The target is a HicB-like antitoxin of toxin-antitoxin system domain-containing protein from Gammaproteobacteria.

Target sequence: MKYAVVFTQAEKSTDYQVSVPDLPGCQITEKTIDLGMEEVTKAIQSHLAILAEYGEKIPNAQGLEQHRKNHILANPHTFAHAFWAIVSIDITPYLGKSHKINVTLPELLIAQIDDKVSKSSDYKTRSGFIASACFAELQK

Starting minibinder sequence: SEEDSYSIPQPVALKRGGKLILHLFMKHKKTGEFRSFAVKIEDLSEKFLKKVLENLENSYAISKSENLKEAIEKARKELKKKQ

Predicted starting complex, target first:
């Protein structure tokens, strides 16, 4: 899942507030952009763990450009100069306990999945990729 | 207190059995360890509720959640009762 994050600064502060529009309440304050990126990743993981504990659905991520446009329109003083980034999160741990199932997939598709898993830090396993793709399709 | 050793709480507003539950997620200022607490808004002290309300309002400005809106309204009502 690719969550948009937004960095804002209060008028008289050098600290960054880092917020996650798709995860209501997920926000932190850090002194630097680098610390903000590291700590917001942990905050997202913690927020998703709470949702999973309560059996809540994991929110689908809206696009960064849509969030940026909407926030500038609603509050241009705060967001005209805001810094936006994307945090990639493997959501598989937050979808519940795994069960083994048997499926048949086209050989070329399996090869493409395995290639993407080997080249990306977003997915650890073939099963993790499949779960994430199915989750994304179910949110449409 | 132990609560003073943590960052400003990050709120997760959820419903369980039709009742609003506020799950506060905080980072330990010294260790960096995250801890979470499920609380009822009516059980919070006046001082802590003011901080929680500020965070709820800031979060709502970023993410328009119906659960956050309900939590804000309830927090405002409870704060008036305690003042």

All structures and changes in binding described here are predictions from a computational model, not measurements.

The first candidate carries L14V and H23F, which together appear to impair predicted binding to the target. In the starting design, L14 on the binder's first strand rests against target Y54 and E56, while H23 on the second strand contacts target I50 and hydrogen-bonds to Y54. Valine shortens the first side chain and phenylalanine removes the hydrogen-bonding groups of the second. The candidate cannot be placed reliably on the target, and either mutation could be responsible. The starting design is kept.

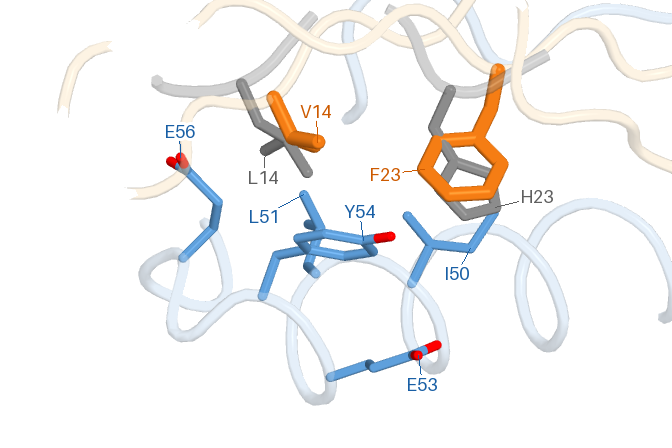
Binder mutations L14V and H23F near target I50, Y54 and E56, with old side chains in gray, new ones in orange and target residues in blue. The close-ups each come from a single predicted structure, whose polar contacts are dashed; the text counts only contacts that most of the models share.

When S59T is put into the binder, predicted affinity falls sharply. S59, in the binder's first helix, hydrogen-bonds to target Q27. Threonine retains a hydroxyl but adds a methyl branch close to the backbone, which may crowd the site or suit the helix poorly. No dependable bound structure is available to distinguish these explanations, and the mutation is dropped.

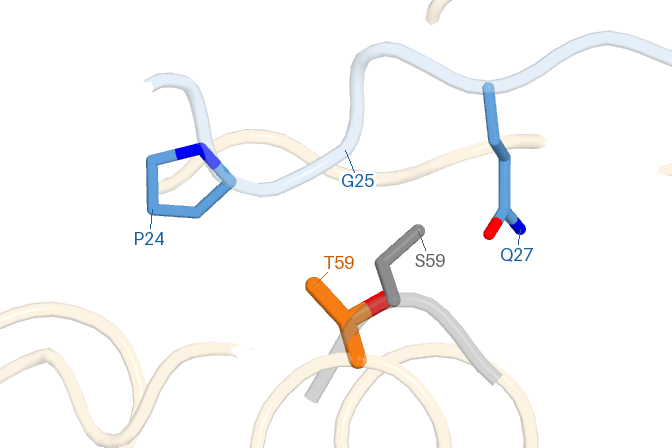
Binder mutation S59T beside target P24, G25 and Q27.

With S63F, the modelled complex seems much more loosely bound. S63 lies in the loop after the binder's first helix, where it touches target P21 and P24 and hydrogen-bonds to the P21 backbone. The position of the phenylalanine is uncertain, but it cannot supply that side-chain bond and is probably too large to sit so near the target's main chain. Serine stays.

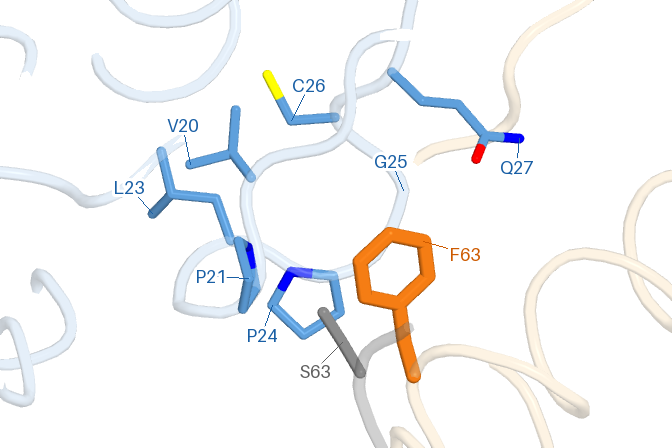
Binder mutation S63F with target P21, L23, P24 and G25.

Scoring Q10F together with I62T suggests poorer predicted binding. Binder Q10, on the first strand, hydrogen-bonds to the backbone of target Q27. Binder I62, in the first helix, lies against target S19, P21 and F79, and its backbone bonds to H71. The candidate has no well-defined binding geometry. Losing a polar group at position 10 or hydrophobic surface at position 62 could each be costly, and neither mutation is retained.

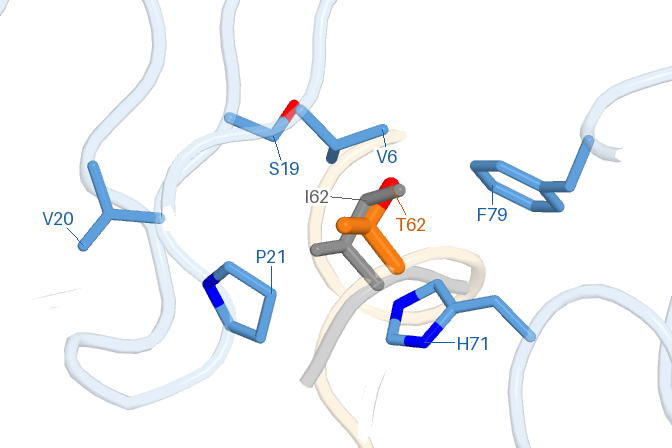
Binder mutation I62T among target S19, P21, H71 and F79.

Introducing F34Y into the binder leaves its predicted affinity essentially unchanged. On the binder's third strand, F34 leans on target K42, whereas tyrosine instead hydrogen-bonds to target E39. The polar contact may roughly compensate for the packing it replaces. The starting design remains the best design so far.

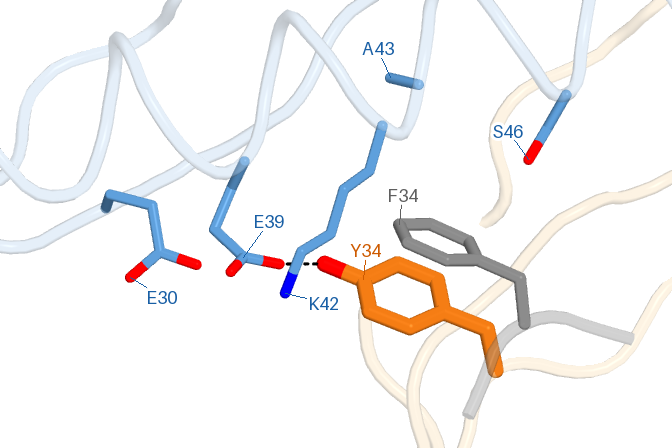
Binder mutation F34Y near target E39, K42 and A43.

Introduced together, L14A and F25Y give a computed affinity that is compromised. Alanine removes most of the side chain with which binder L14 meets target Y54 and E56. F25, on the binder's second strand, covers target S46 and I50, and an added hydroxyl may be hard to accommodate against that helix. The new contacts cannot be assigned with confidence, nor the two effects separated, and the pair is discarded.

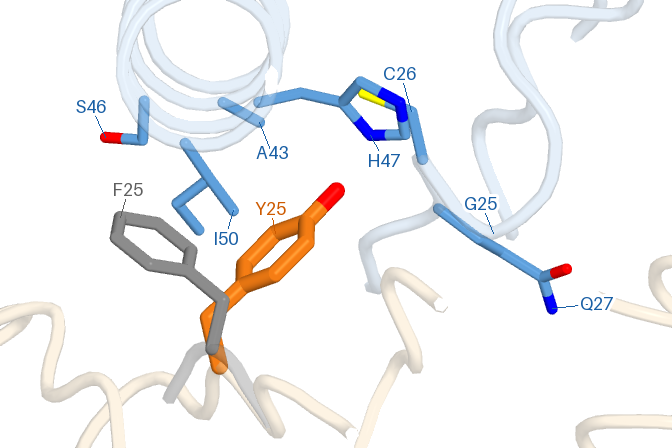
Binder mutation F25Y facing target S46, H47 and I50.

P9Y and N58T together appear to have no real effect on predicted binding. Binder P9, in a loop, has no consistent partner, and tyrosine there only grazes target Q27. In the binder's first helix, N58 brushes target Q17 and Q27, while threonine settles against Q17. Binder F25 also gains contact with target H47. Both mutated positions seem peripheral, and neither change is carried forward.

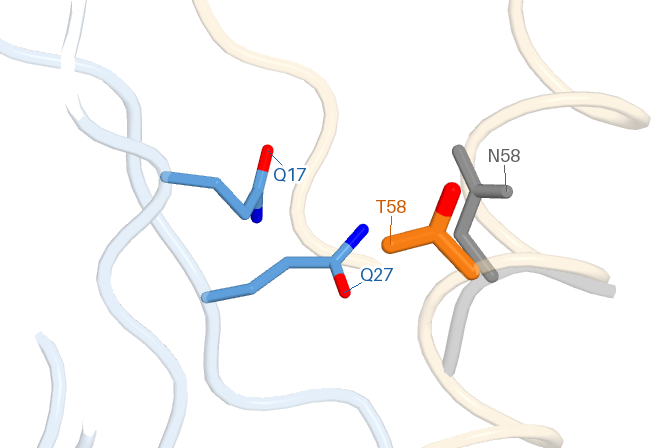
Binder mutation N58T beside target Q17 and Q27.

When L14Y is put into the binder, its expected affinity for the target falls. The leucine that lies against target Y54 and E56 gives way to a longer, rigid aromatic group, and the model no longer settles on a bound arrangement. Because this mutation is made alone, it shows that position 14 matters, plausibly because the site fits an aliphatic side chain of moderate size. Leucine is retained.

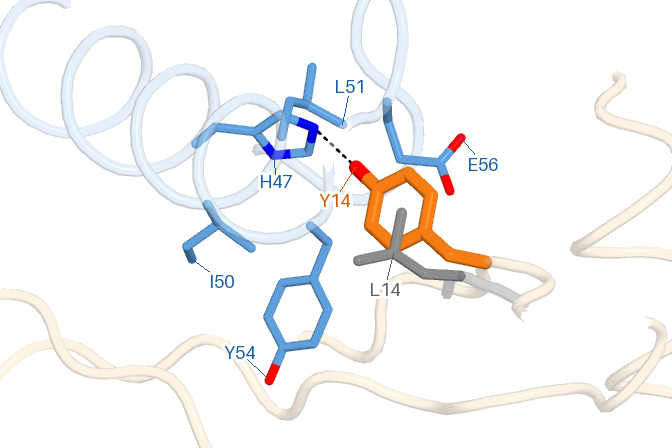
Binder mutation L14Y with target I50, L51, Y54 and E56.

With F25I, the modelled complex seems far more tightly bound. Isoleucine meets the same target residues as phenylalanine, S46 and I50, while binder Q10 moves its hydrogen bond from the backbone of target Q27 to that of A43. These contacts alone do not explain so large a gain. A smaller, β-branched side chain suits a strand and may let the sheet seat better against the target helix. This candidate becomes the best design so far.

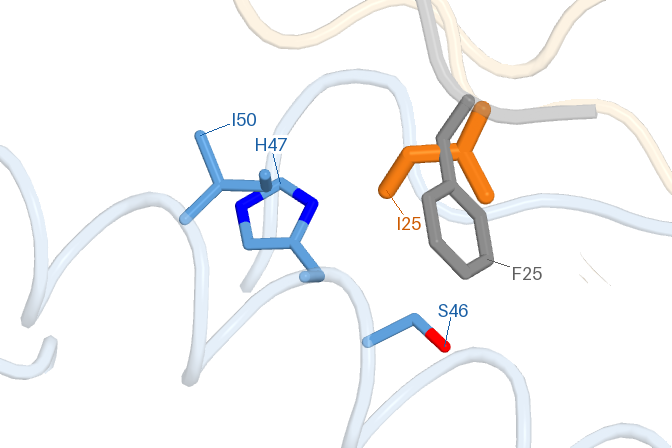
Binder mutation F25I facing target S46, H47 and I50.

Scoring V12H and S63W on the F25I background suggests much poorer predicted binding. V12, on the binder's first strand, offers a compact nonpolar surface to target H47 and I50, and histidine is both larger and more polar. Tryptophan replaces the serine that bonds to the backbone of target P21 and touches P24. No trustworthy complex emerges. The result resembles that of S63F, although V12H may contribute, and both mutations are set aside.

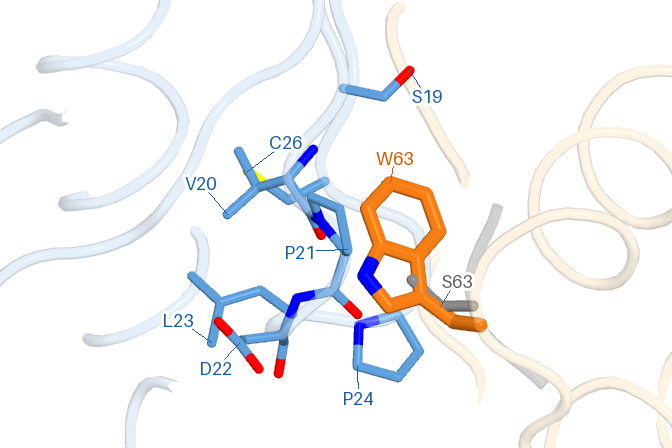
Binder mutation S63W, superimposed on the earlier design's pose, near target P21, D22 and P24.

Introducing N55S and S59N into the binder's first helix decreases its computed affinity. Beforehand, binder N55 hydrogen-bonds to target Q27 through both backbone and side chain, and S59 bonds to the same residue. Afterwards, binder S55 has no persistent contact, and N59 lies against target G25 and Q27 without a hydrogen bond. The loss of polar anchoring around Q27 is a likely cause, though it cannot be assigned to one mutation. Neither is kept.

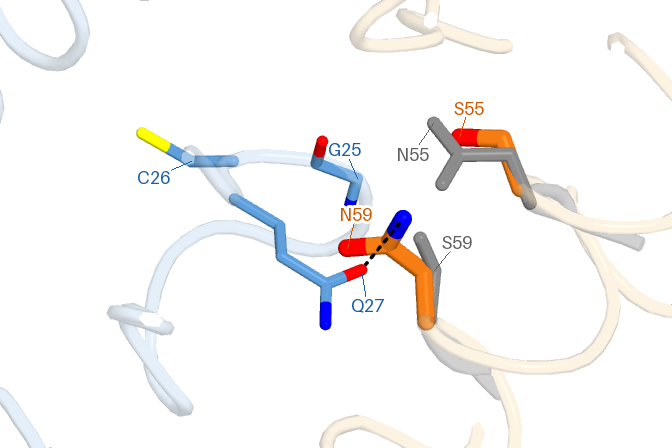
Binder mutations N55S and S59N beside target G25, C26 and Q27.

Introduced into the binder, S63Y gives a predicted affinity that is severely compromised. Tyrosine has a hydroxyl, as serine does, but holds it at the far end of a ring, probably too distant to reproduce the bond to the backbone of target P21. Its placement is unresolved. Every candidate with an aromatic residue here fares much worse, which points to limited room beside target P21 and P24. Serine again stays.

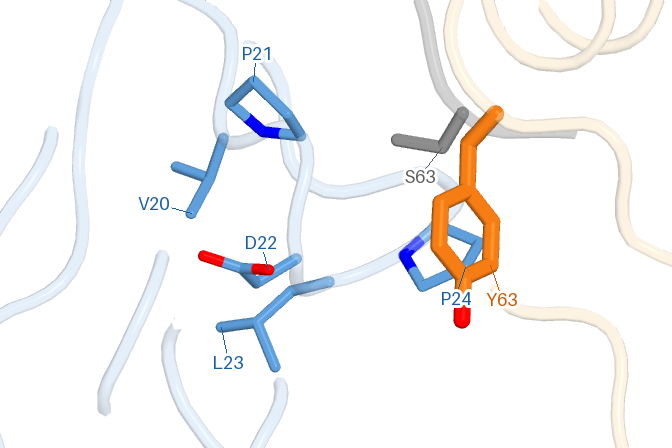
Binder mutation S63Y, superimposed on the earlier design's pose, near target P21, L23 and P24.

Q10V combined with R16L appears to impair predicted binding greatly. Both lie on the binder's first strand. Q10 touches target C26 and hydrogen-bonds to the A43 backbone, whereas valine touches C26 and Q27 without that bond. Binder position 16 contacts target Y54 as either arginine or leucine. Additional contacts, from binder I25 to target H47 and from binder S59 to target G25, do not compensate. The missing glutamine bond is a plausible cause, but removing the arginine's charge may also matter. The pair is rejected.

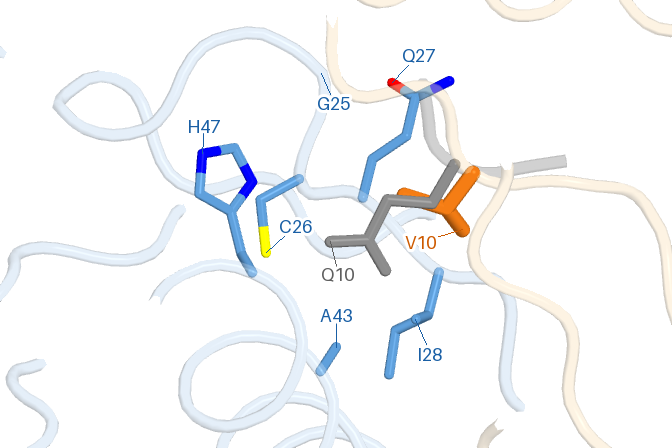
Binder mutation Q10V among target C26, Q27, A43 and H47.

When F34N and N58T are put into the binder, predicted affinity holds. Binder F34 lies across target K42 and A43, while asparagine only skims S46. Meanwhile, binder T58 and the backbone of S59 gain hydrogen bonds to target Q27, and binder Q10 gains packing against target A43. Either the gains offset the loss or the ring at position 34 contributes little. The F25I design remains the best design so far.

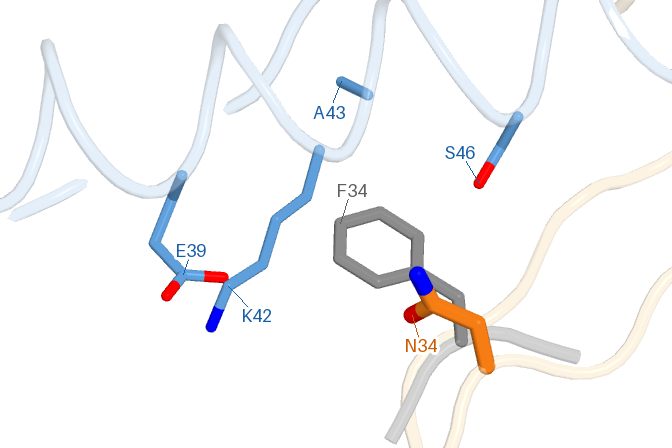
Binder mutation F34N near target K42, A43 and S46.

With K15R and K27N, the modelled complex seems more loosely bound. Binder position 15, on the first strand, makes only glancing contact with target E56 as either lysine or arginine. Binder K27, on the second strand, forms salt bridges with target E30 and E39, and the shorter, neutral asparagine finds no lasting partner. The loss of charge pairing is the likelier explanation, although K27N is not tested alone. Both lysines are retained.

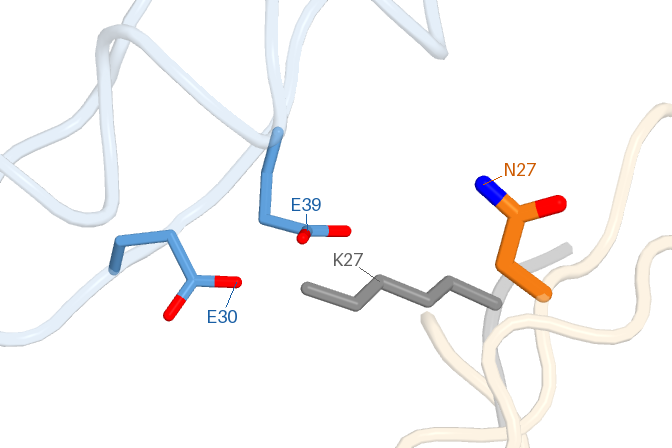
Binder mutation K27N with target E30 and E39.

Scoring H23R together with S59A suggests better predicted binding. At binder position 23, arginine preserves histidine's packing against target I50 and Y54 and its hydrogen bond to Y54, and adds a salt bridge to E53. At position 59, alanine lacks the serine hydroxyl but bonds to target Q27 through its backbone. The new charge pair may help, as may a small residue that favors helices, and their shares are unknown. Both mutations join F25I in the best design so far.

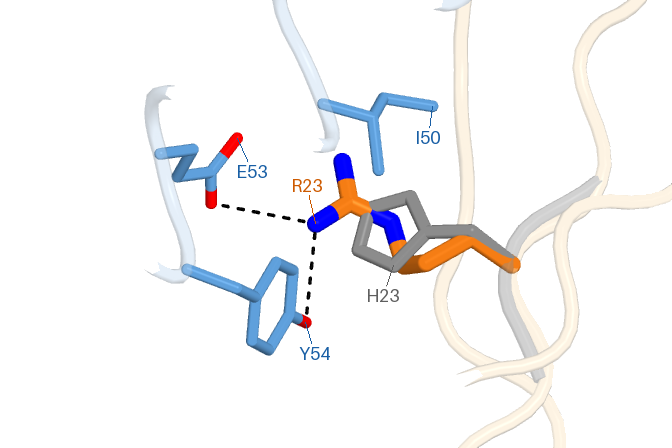
Binder mutation H23R facing target I50, E53 and Y54.

Introducing L14I into this design leaves its expected affinity about the same. Isoleucine maintains leucine's contacts with target Y54 and E56 and also reaches L51. The two side chains are alike in size and hydrophobicity, which probably explains the tolerance. The extra contact brings no clear advantage, so leucine is kept.

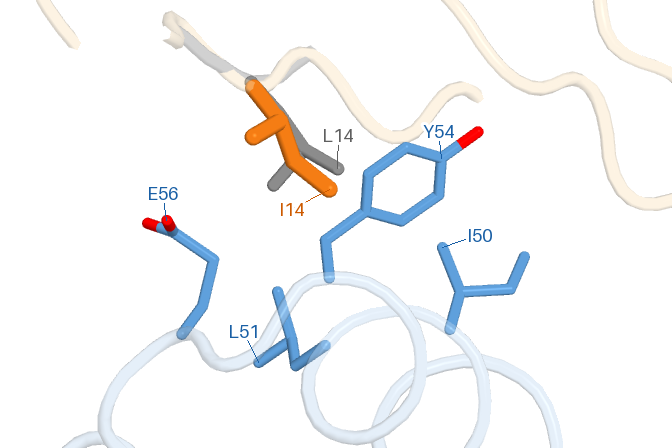
Binder mutation L14I beside target L51, Y54 and E56.

Introduced together, P9T and L14P give a computed affinity that is reduced. Binder position 9 remains at the fringe of target Q27, and proline at 14 still meets target Y54 and E56. Elsewhere, binder Q10 gains a hydrogen bond to target H47, the K15 backbone bonds to target E56, and S63 gains packing against target P21. However, binder K27 loses its salt bridge to target E39, F34 its contact with target K42, and A59 its bond to target Q27. Proline may distort the first strand and shift the interface, though P9T could also play a part. Neither is adopted.

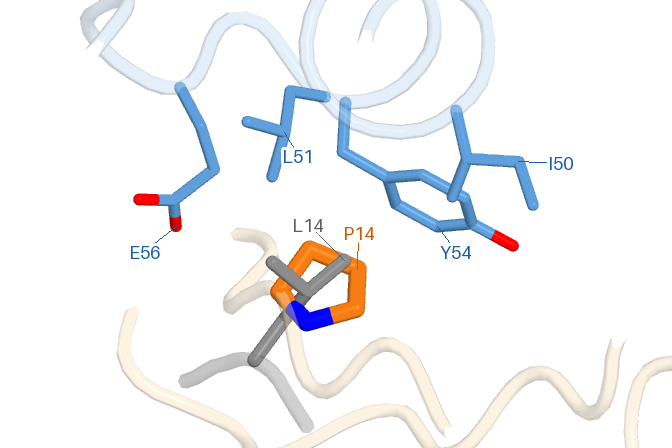
Binder mutation L14P with target I50, L51, Y54 and E56.

The best design overall carries H23R, F25I and S59A. It is predicted to bind far better than the starting design, and its interface is modelled with confidence.

Final sequence: SEEDSYSIPQPVALKRGGKLILRLIMKHKKTGEFRSFAVKIEDLSEKFLKKVLENLENAYAISKSENLKEAIEKARKELKKKQ

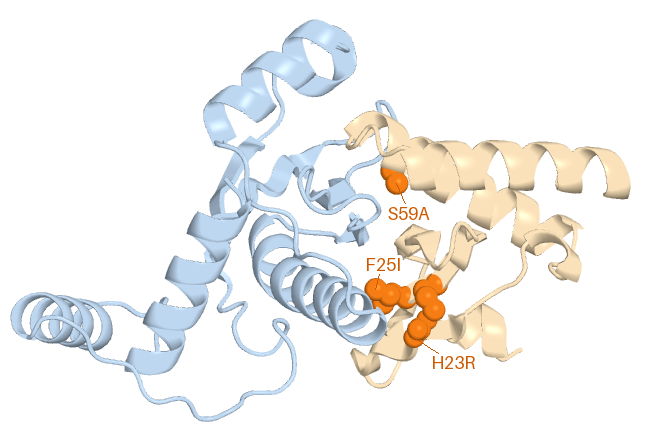
The whole final complex, with the target in pale blue, the binder in pale orange and the side chains changed by H23R, F25I and S59A as orange spheres.

The predictions favor a binder whose strands lay medium-sized aliphatic side chains along the target helix bearing S46, H47, I50 and Y54. In the binder, this means valine at 12, leucine or isoleucine at 14 and, most clearly, isoleucine at 25. Around this patch they favor positive charges facing the target's glutamates, with binder R23 at E53 and binder K27 at E30 and E39, and a glutamine at 10 that can reach the target backbone. The evidence for positions 10, 12, 23 and 27 comes only from paired mutations and is correspondingly less certain.

Along the target stretch from S19 to Q27, the predictions favor small binder residues: alanine or serine at 59, and serine at 63 to bond with the backbone of target P21. Paired mutations also support keeping the binder's polar N55 and hydrophobic I62, whereas positions 9, 34 and 58 seem more permissive. They argue against aromatic residues at 63, threonine at 59 and tyrosine at 14 and, more tentatively, against a shortened side chain or proline at 14 and removal of the polar groups at 10 and 27.